The target is a putative quinol monooxygenase from Stappia: MTARPVPAPSPIPVEAPLPYTLVNIFTPTGGTADRLLDVQMQEMARMNEAAAEAGWLGNEVYWASDSSCLVVITRFTDAMAAANWRATPDFAAHLERIAPLIARVDSIPVELIASHSAQRG

The starting nanobody, numbered sequentially along its chain, is: QVQLQESGGGLVQAGGSLRLSCAASAAIADFDITGWYRQAPGKERAAAAAAFSDGLAHAADSVKGRFTISRDNAKNTVYLQMNSLKPEDTAVYYCAAINVPGVLKFYWGQGTQVTVSS

The two are predicted to dock like this:
């Protein structure tokens, strides 16, 4: 590799915050998997505007191929937005609706370490 | 069942300090979030400071640099040190804990009043 030119100045702020990201893994109670998915969809539709106002940036919902769990990757503007949203009456009502359908939830905060994209060369 | 009990609130003049304590009836290390929320008159309850399962502490912008959250896992107690208090810090302060593994619950204390006079 020959010497590289001096990089252009970065246009992106050095301190730009990364989204606060949670991986939530819901294990359904026996026989409730379809209802859990249905309720999750209905609840997201109900809560969407209020969650967005509280700093929720969206989620991605995955069903495990063996039907063992529902995986919800959720992002917030920051950790305090997540804490505030979880303390709202809308979220409390959500917990009451889903609690009978799940055997456990695992909530794992994650940090983006790397992002790789396919390249052609 | 988890019980949370706050103490340490009271009346204090602007510029003063208070330390809130929250005693928990179960191991606080098992919660995803333990923290302090506050509700000022006419406002929604909002997080003031929280400690997360990743070991990091976070604070609302309005209290950064003035409020410090800490935990004593051996005593199952969460503390909120509040310094340089302002009248806008007047609120009922609640201790909260959320997401015990295998239990999907949010636990609240009864609240303790903090009043900051000018």
């Amino acid at each position: 590799m020959t010497a590289r030119p001096v990089p252009a100045p970065s246009p992106i702020p050095v301190e730009a915050p990364l989204p606060y990201t949670l991986v939530n893994i819901f294990t359904p109670t026996g026989g409730t998997a379809d209802r859990l998915l249905d309720v999750q969809m209905q609840e997201m539709a109900r809560m969407n505007e209020a969650a967005a106002e509280a700093g929720w940036l969206g989620n991605e919902v995955y069903w495990a191929s063996d039907s063992s769990c529902l995986v919800v990757i959720t992002r917030f503007t920051d950790a305090m937005a997540a804490a505030n949203w979880r303390a709202t009456p809308d979220f409390a009502a959500h917990l009451e609706r889903i609690a009978p359908l799940i055997a456990r939830v695992d909530s794992i905060p994650v940090e983006l370490i790397a992002s790789h994209s396919a390249q052609r060369g | 069942q988890v019980q949370l009990q706050e103490s340490g609130g009271g009346l204090v003049q602007a510029g003063g300090s208070l330390r809130l304590s929250c005693a928990a009836s179960a191991a606080i290390a098992d919660f995803d979030i333990t923290g302090w929320y506050r509700q000022a008159p006419g406002k929604e309850r909002a997080a003031a400071a929280a400690a997360f399962s990743d070991g990091l502490a976070h604070a609302a912008d309005s209290v950064k640099g003035r409020f410090t959250i800490s935990r004593d896992n051996a005593k199952n107690t969460v503390y909120l040190q509040m310094n340089s208090l302002k009248p806008e810090d007047t609120a009922v302060y609640y201790c909260a804990a959320i997401n015990v593994p295998g239990v999907l619950k949010f636990y609240w204390g009864q609240g303790t009043q903090v009043t900051v006079s000018s």

All structures here are models, and whether a mutation strengthens, weakens or maintains binding is decided by computation, not by experiment.

## Step 1: F52T/G102N

F52T/G102N is predicted to diminish binding relative to the starting design, our first reference. In that design, Phe52 in CDR2 packs against target Tyr20 and Ala79, while Gly102 in CDR3 only grazes target Ala103, Arg104 and Val105. The variant cannot be placed reliably, so its contacts are unknown. Losing the aromatic surface or the glycine's flexibility could matter. The reference stays.

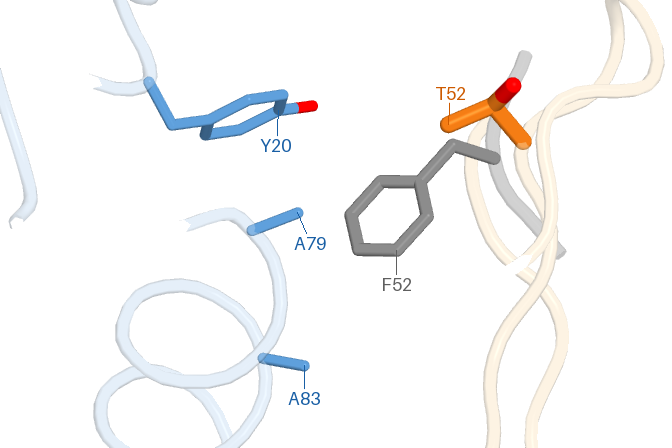
F52T near target Tyr20, Ala79 and Ala83, with the variant laid onto the reference pose: old side chain gray, new one orange, target residues blue. Only one of the repeated predictions is pictured each time, with dashes for its possible hydrogen bonds; the discussion ignores those that don't recur across predictions.

## Step 2: H58F/F106Y

The pair H58F/F106Y is computed to be unfavorable. In the reference, His58 in CDR2 rests on target Ala79 and Met80, and Phe106 in CDR3 on target Arg86 and Ala87, all helical positions. Both mutations keep a ring but change its capacity for hydrogen bonding. No dependable pose emerges to show which matters, and neither is kept.

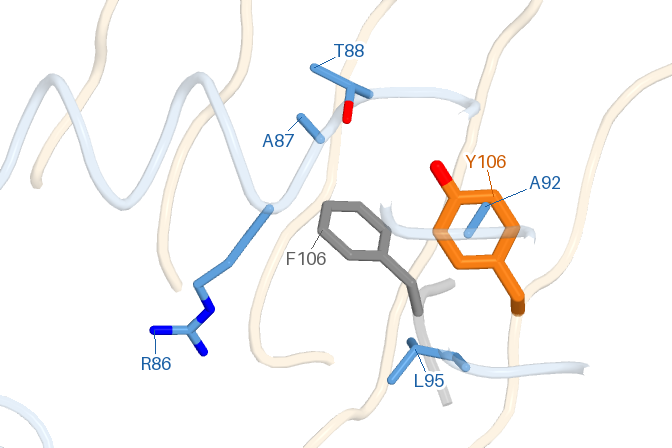
F106Y with target Arg86, Ala87, Thr88, Ala92 and Leu95.

## Step 3: A59Y/F106M

With A59Y/F106M, the modelled interface improves. Position 59 in CDR2 only brushes target Met80, whether as alanine or tyrosine. Met106 keeps the contact with target Ala87 and trades Arg86 for Ala92. New packing appears elsewhere too: binder Phe52 on target Ala83, binder Ile98 on target Ala87, and binder Leu104 on target Ala99.

Flexible methionine may settle against the helical surface more easily than a rigid ring, although Tyr59 could also contribute. This variant becomes the reference.

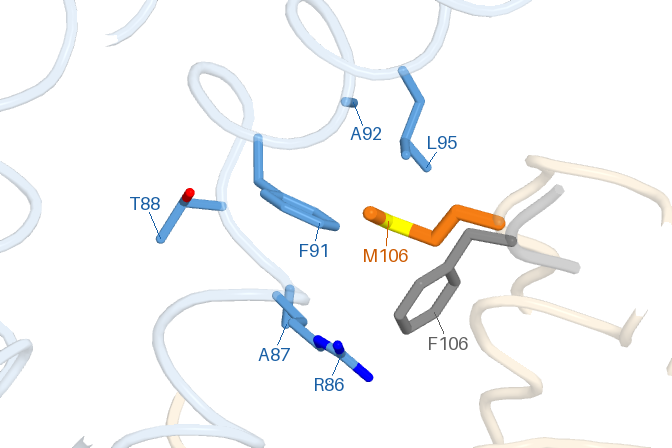
F106M with target Arg86, Ala87, Thr88, Phe91, Ala92 and Leu95.

## Step 4: F52I/H58Y

F52I/H58Y is predicted to destabilize the complex. Ile52 still meets target Tyr20, but exchanges Ala79 and Ala83 for Pro109 on a strand. Tyr58 keeps target Ala79 and exchanges Met80 for Tyr20. In CDR3, binder Ile98, Leu104 and Met106 lose target Ala87, Ala99 and Ala92, respectively. Reshaping CDR2 seems to loosen the fit along the helices, and the pair is dropped.

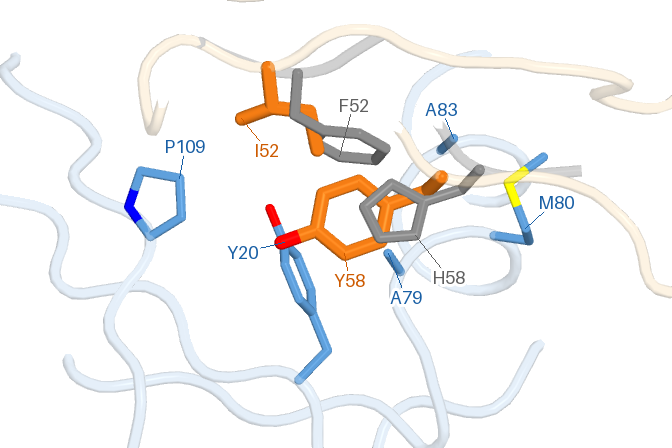
F52I/H58Y with target Tyr20, Ala79, Met80, Ala83 and Pro109.

## Step 5: D54E/I98R

The modelled interface deteriorates with D54E/I98R. Glu54 in CDR2, like the aspartate before it, hardly reaches target Pro109. In CDR3, binder Ile98 packs against target Arg86 and Ala87, whereas Arg98 brings a positive charge close to that same arginine. Binder Phe52 also loses target Ala83, and Met106 loses Ala87 and Ala92. Charge repulsion in place of nonpolar packing is the likeliest explanation. The reference is unchanged.

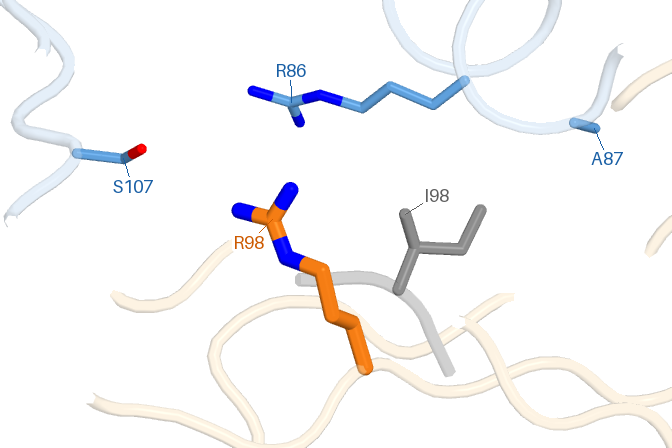
I98R with target Arg86, Ala87 and Ser107.

## Step 6: F52D/D54F

F52D/D54F, which swaps two CDR2 side chains, is predicted to boost binding. Asp52 gives up the phenylalanine's contacts with target Tyr20, Ala79 and Ala83 and lies against Pro109. Phe54 now packs on target Ile108 and Pro109, where aspartate made only a glancing contact. Framework Ala47 gains target Ala83, while binder Ile98 and Met106 lose target Ala87, and Leu104 loses target Ala99.

A ring on the nonpolar side chains of the strand plausibly outweighs these losses, though the two mutations are not separated here. Both enter the new reference.

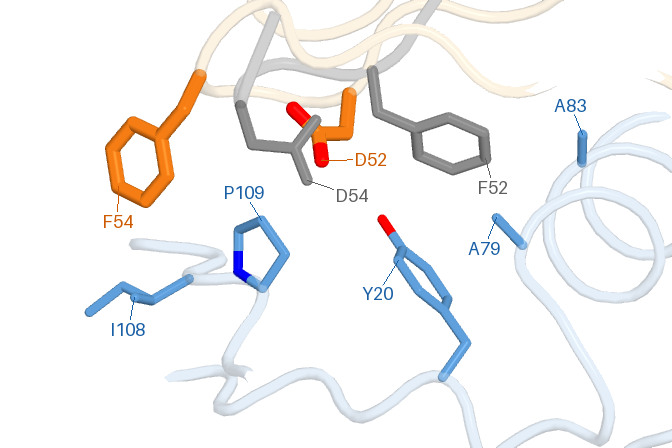
F52D/D54F with target Tyr20, Ala79, Ala83, Ile108 and Pro109.

## Step 7: H58P/L104V

H58P/L104V is computed to be unfavorable. Binder His58 now packs only on target Ala79, and proline adds Met80. In CDR3, Leu104 sits against target Leu95, Ile98 and Ile102; the shorter valine keeps Leu95 and Ile102 but exchanges Ile98 for Val105. This hydrophobic patch may need leucine's reach, or proline may strain the CDR2 backbone. Neither mutation is retained.

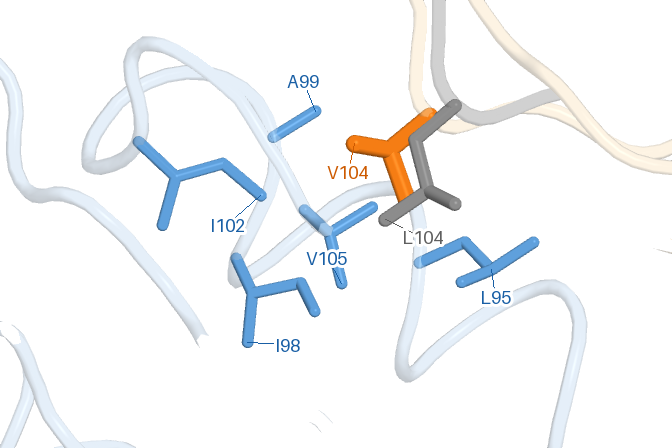
L104V with target Leu95, Ile98, Ala99, Ile102 and Val105.

## Step 8: I33L/D52G

I33L/D52G is predicted to diminish binding sharply. Ile33 in CDR1 packs against target Arg86, which leucine only skims, and Gly52 has no lasting contact to replace that of aspartate with target Pro109. The nanobody shifts: Met106 regains target Ala87, but Ala47 loses Ala83 and Phe54 loses Pro109. Weakening two separate supports may let the whole pose slide. The reference stands.

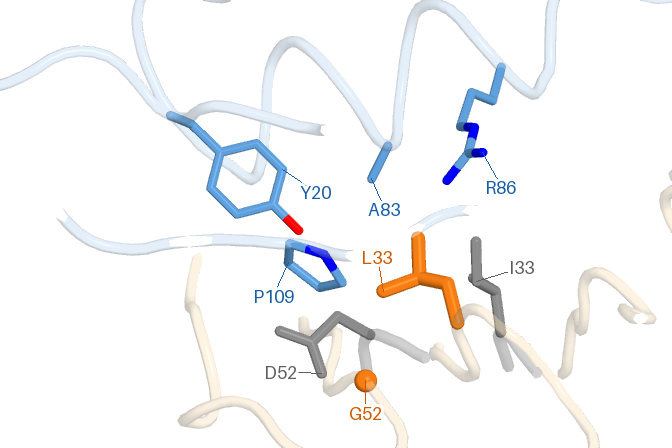
I33L/D52G with target Tyr20, Ala83, Arg86 and Pro109.

## Step 9: A50T/F54D

With A50T/F54D, the modelled interface deteriorates markedly. Ala50 in CDR2 lightly touches target Ala83; threonine extends this to Met80 without packing firmly on either, and binder Ala47 loses Ala83. Returning position 54 to aspartate removes the packing on target Ile108 and Pro109. This supports a role for the ring in step 6, although Thr50 may share the cost. We keep Ala50 and Phe54.

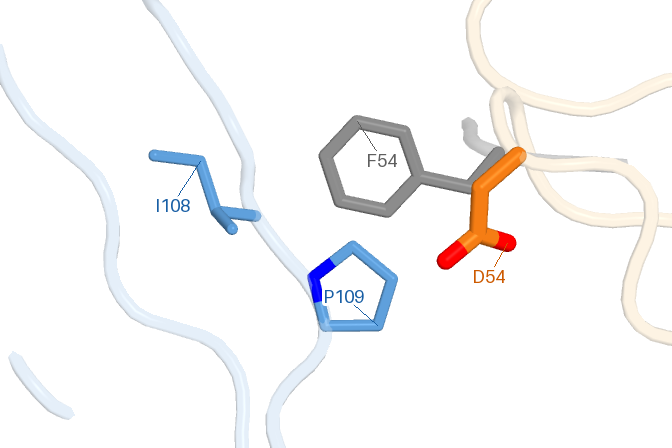
F54D with target Ile108 and Pro109.

## Step 10: D52S/Y59G

D52S/Y59G is predicted to destabilize the complex greatly. Ser52 packs on target Pro109 as aspartate does, Gly59 remains at the fringe of target Met80, and binder His58 even gains target Tyr20. These contacts do not explain the result. The carboxylate or the tyrosine might help hold CDR2 in shape, and both stay in the reference.

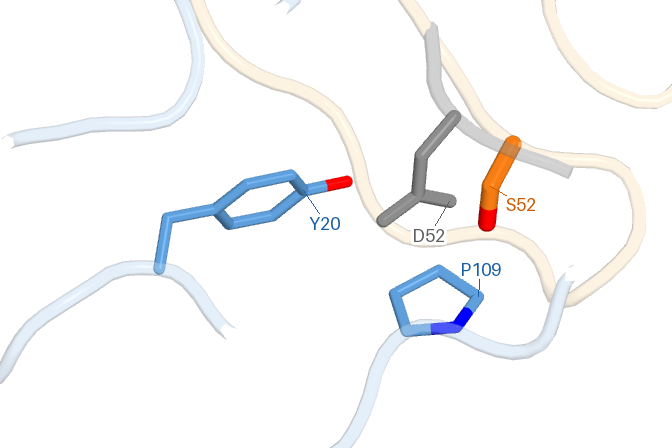
D52S with target Tyr20 and Pro109.

## Step 11: I33L/D52L

The combination I33L/D52L is computed to be strongly unfavorable. Leu52 keeps target Pro109 and adds Tyr20, and binder Asp32 gains target Ser107. As in step 8, however, Leu33 slips away from target Arg86. The repetition suggests that isoleucine's branching near the backbone suits this spot, but position 52 changes in both variants, so the cause remains open. The pair is discarded.

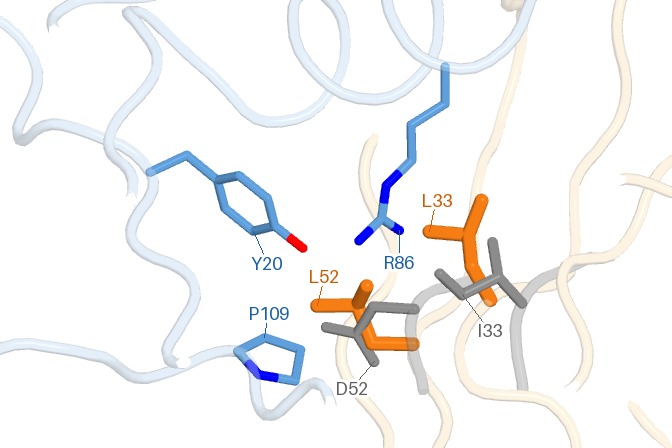
I33L/D52L with target Tyr20, Arg86 and Pro109.

## Step 12: H58I/V100F

H58I/V100F is predicted to diminish binding. Ile58 adds target Met80 to Ala79. In CDR3, Phe100 keeps valine's contact with target Val105 and extends to Ser107, while binder Leu104 regains target Ala99. Yet Asp52 and Phe54 both lose target Pro109. The new side chains may lever CDR2 away from the strand, so that local gains come at a price elsewhere. The reference holds.

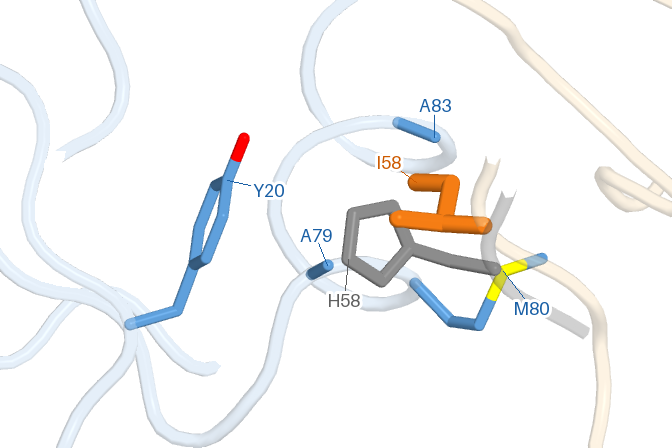
H58I with target Tyr20, Ala79, Met80 and Ala83.

## Step 13: D52M/Y59M

The modelled interface deteriorates severely with D52M/Y59M. Long, flexible methionines replace binder Asp52, which packs on target Pro109, and Tyr59, at the edge of target Met80. The pose is too uncertain to read new contacts from. As in step 10, changing these CDR2 positions together is costly in the model, and the variant is set aside.

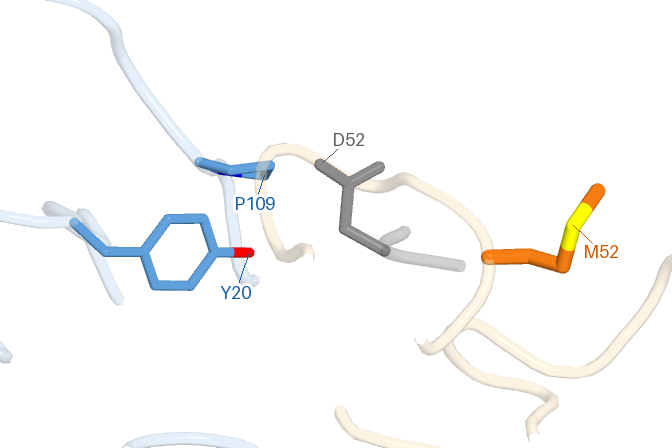
D52M near target Tyr20 and Pro109, with the variant laid onto the reference pose.

## Step 14: A29L/N99Y

A29L/N99Y is predicted to stabilize the complex. Neither position 29 in CDR1 nor position 99 in CDR3 makes a steady contact with the target, before or after mutation, so the contacts offer no explanation. The larger side chains might brace the loops from within the nanobody. Both are carried forward in the new reference.

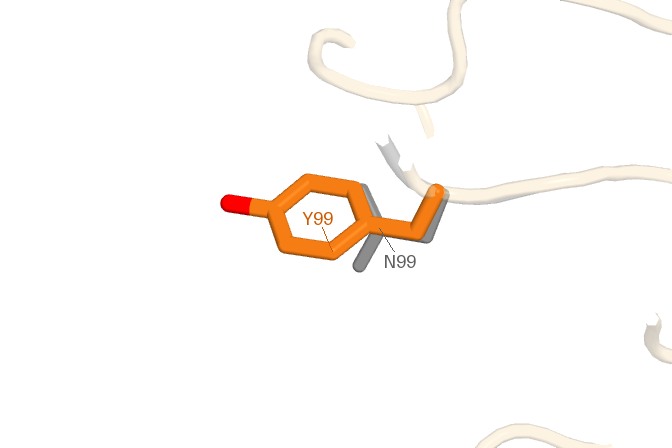
N99Y, with no target residue near enough to be drawn.

## Step 15: Y59R/K105P

Y59R/K105P is predicted to diminish binding substantially. Position 59 still only grazes target Met80, and binder position 105 in CDR3 only grazes target Leu95. The losses lie elsewhere: binder Leu104 leaves target Leu95 and Ile98, and Ala47 leaves target Ala83. Proline restricts the backbone and may pull its neighbor Leu104 off the hydrophobic patch, though Arg59 could also play a part. The reference is retained.

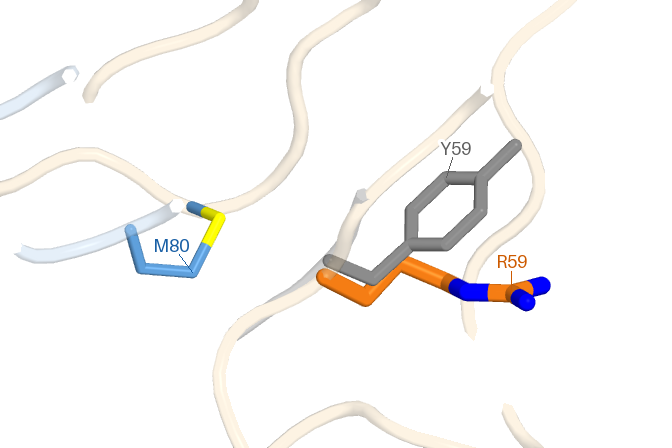
Y59R with target Met80.

## Step 16: H58N/G102N

H58N/G102N is computed to be highly unfavorable. Asn58 packs on target Ala79 just as histidine does. Binder Gly102 has no persistent contact, and asparagine there merely brushes target Ala103. So little changes that the contacts cannot account for the outcome. G102N also appears in step 1, hinting that CDR3 needs glycine's backbone freedom, but it is never tested alone. Neither mutation is adopted.

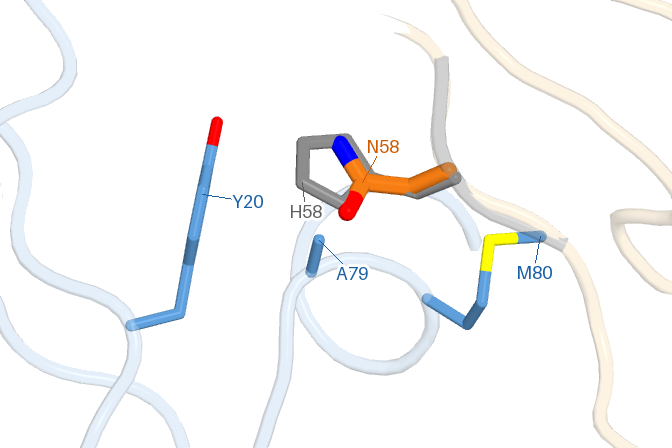
H58N with target Tyr20, Ala79 and Met80.

## What the predictions favor

The best design is the reference from step 14. It carries A29L/F52D/D54F/A59Y/N99Y/F106M, has a confidently modelled interface, and is predicted to bind far better than the starting design.

Its sequence is: QVQLQESGGGLVQAGGSLRLSCAASAAILDFDITGWYRQAPGKERAAAAAADSFGLAHYADSVKGRFTISRDNAKNTVYLQMNSLKPEDTAVYYCAAIYVPGVLKMYWGQGTQVTVSS

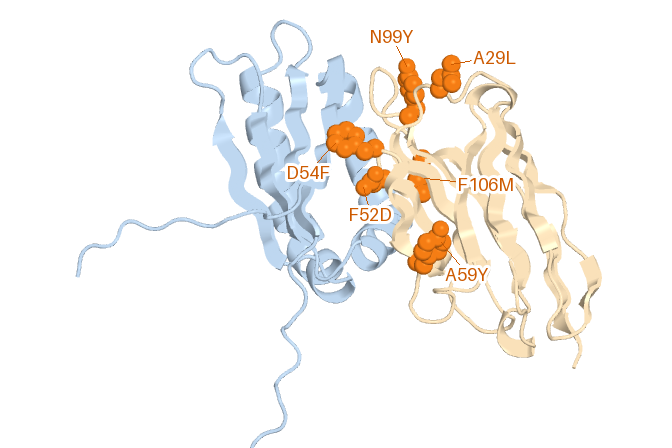
The whole final complex, with the target pale blue, the binder pale orange and side chains that differ from the start as orange spheres.

On the target's helical surface, the models favor close packing supported by hydrogen bonds. Framework Tyr37 covers target Ala83 and Ala87 and hydrogen-bonds to the backbone of Ala83. Binder Ala47 packs on Ala83 and uses its own backbone to hydrogen-bond to target Asn84. Binder Trp108 rests on target Ala87, His58 on Ala79, and the branched Ile33 on Arg86.

Along the strand, the predictions favor an aromatic ring at binder position 54 over target Ile108 and Pro109. Beside it, Asp52 meets Pro109, and Ser53 hydrogen-bonds to the backbone of target Ser107. CDR3 supplies aliphatic side chains: Val100 on target Val105, and Leu104 on target Leu95, Ile98 and Val105. Binder Leu29, Tyr59, Tyr99 and Met106 are also worth keeping, although they make no firm contact in the final model.

Because every mutation is tested in a pair, the warnings are inferences. The predictions argue against a positive charge facing target Arg86, a shorter side chain at binder position 104 or a proline just after it, and replacing binder Ile33, His58 or Gly102. With Phe54 in place, they also disfavor every tested replacement of Asp52 or Tyr59. Extra hydrophobic contact is not enough in itself: the favored designs hold the helices and the strand at the same time.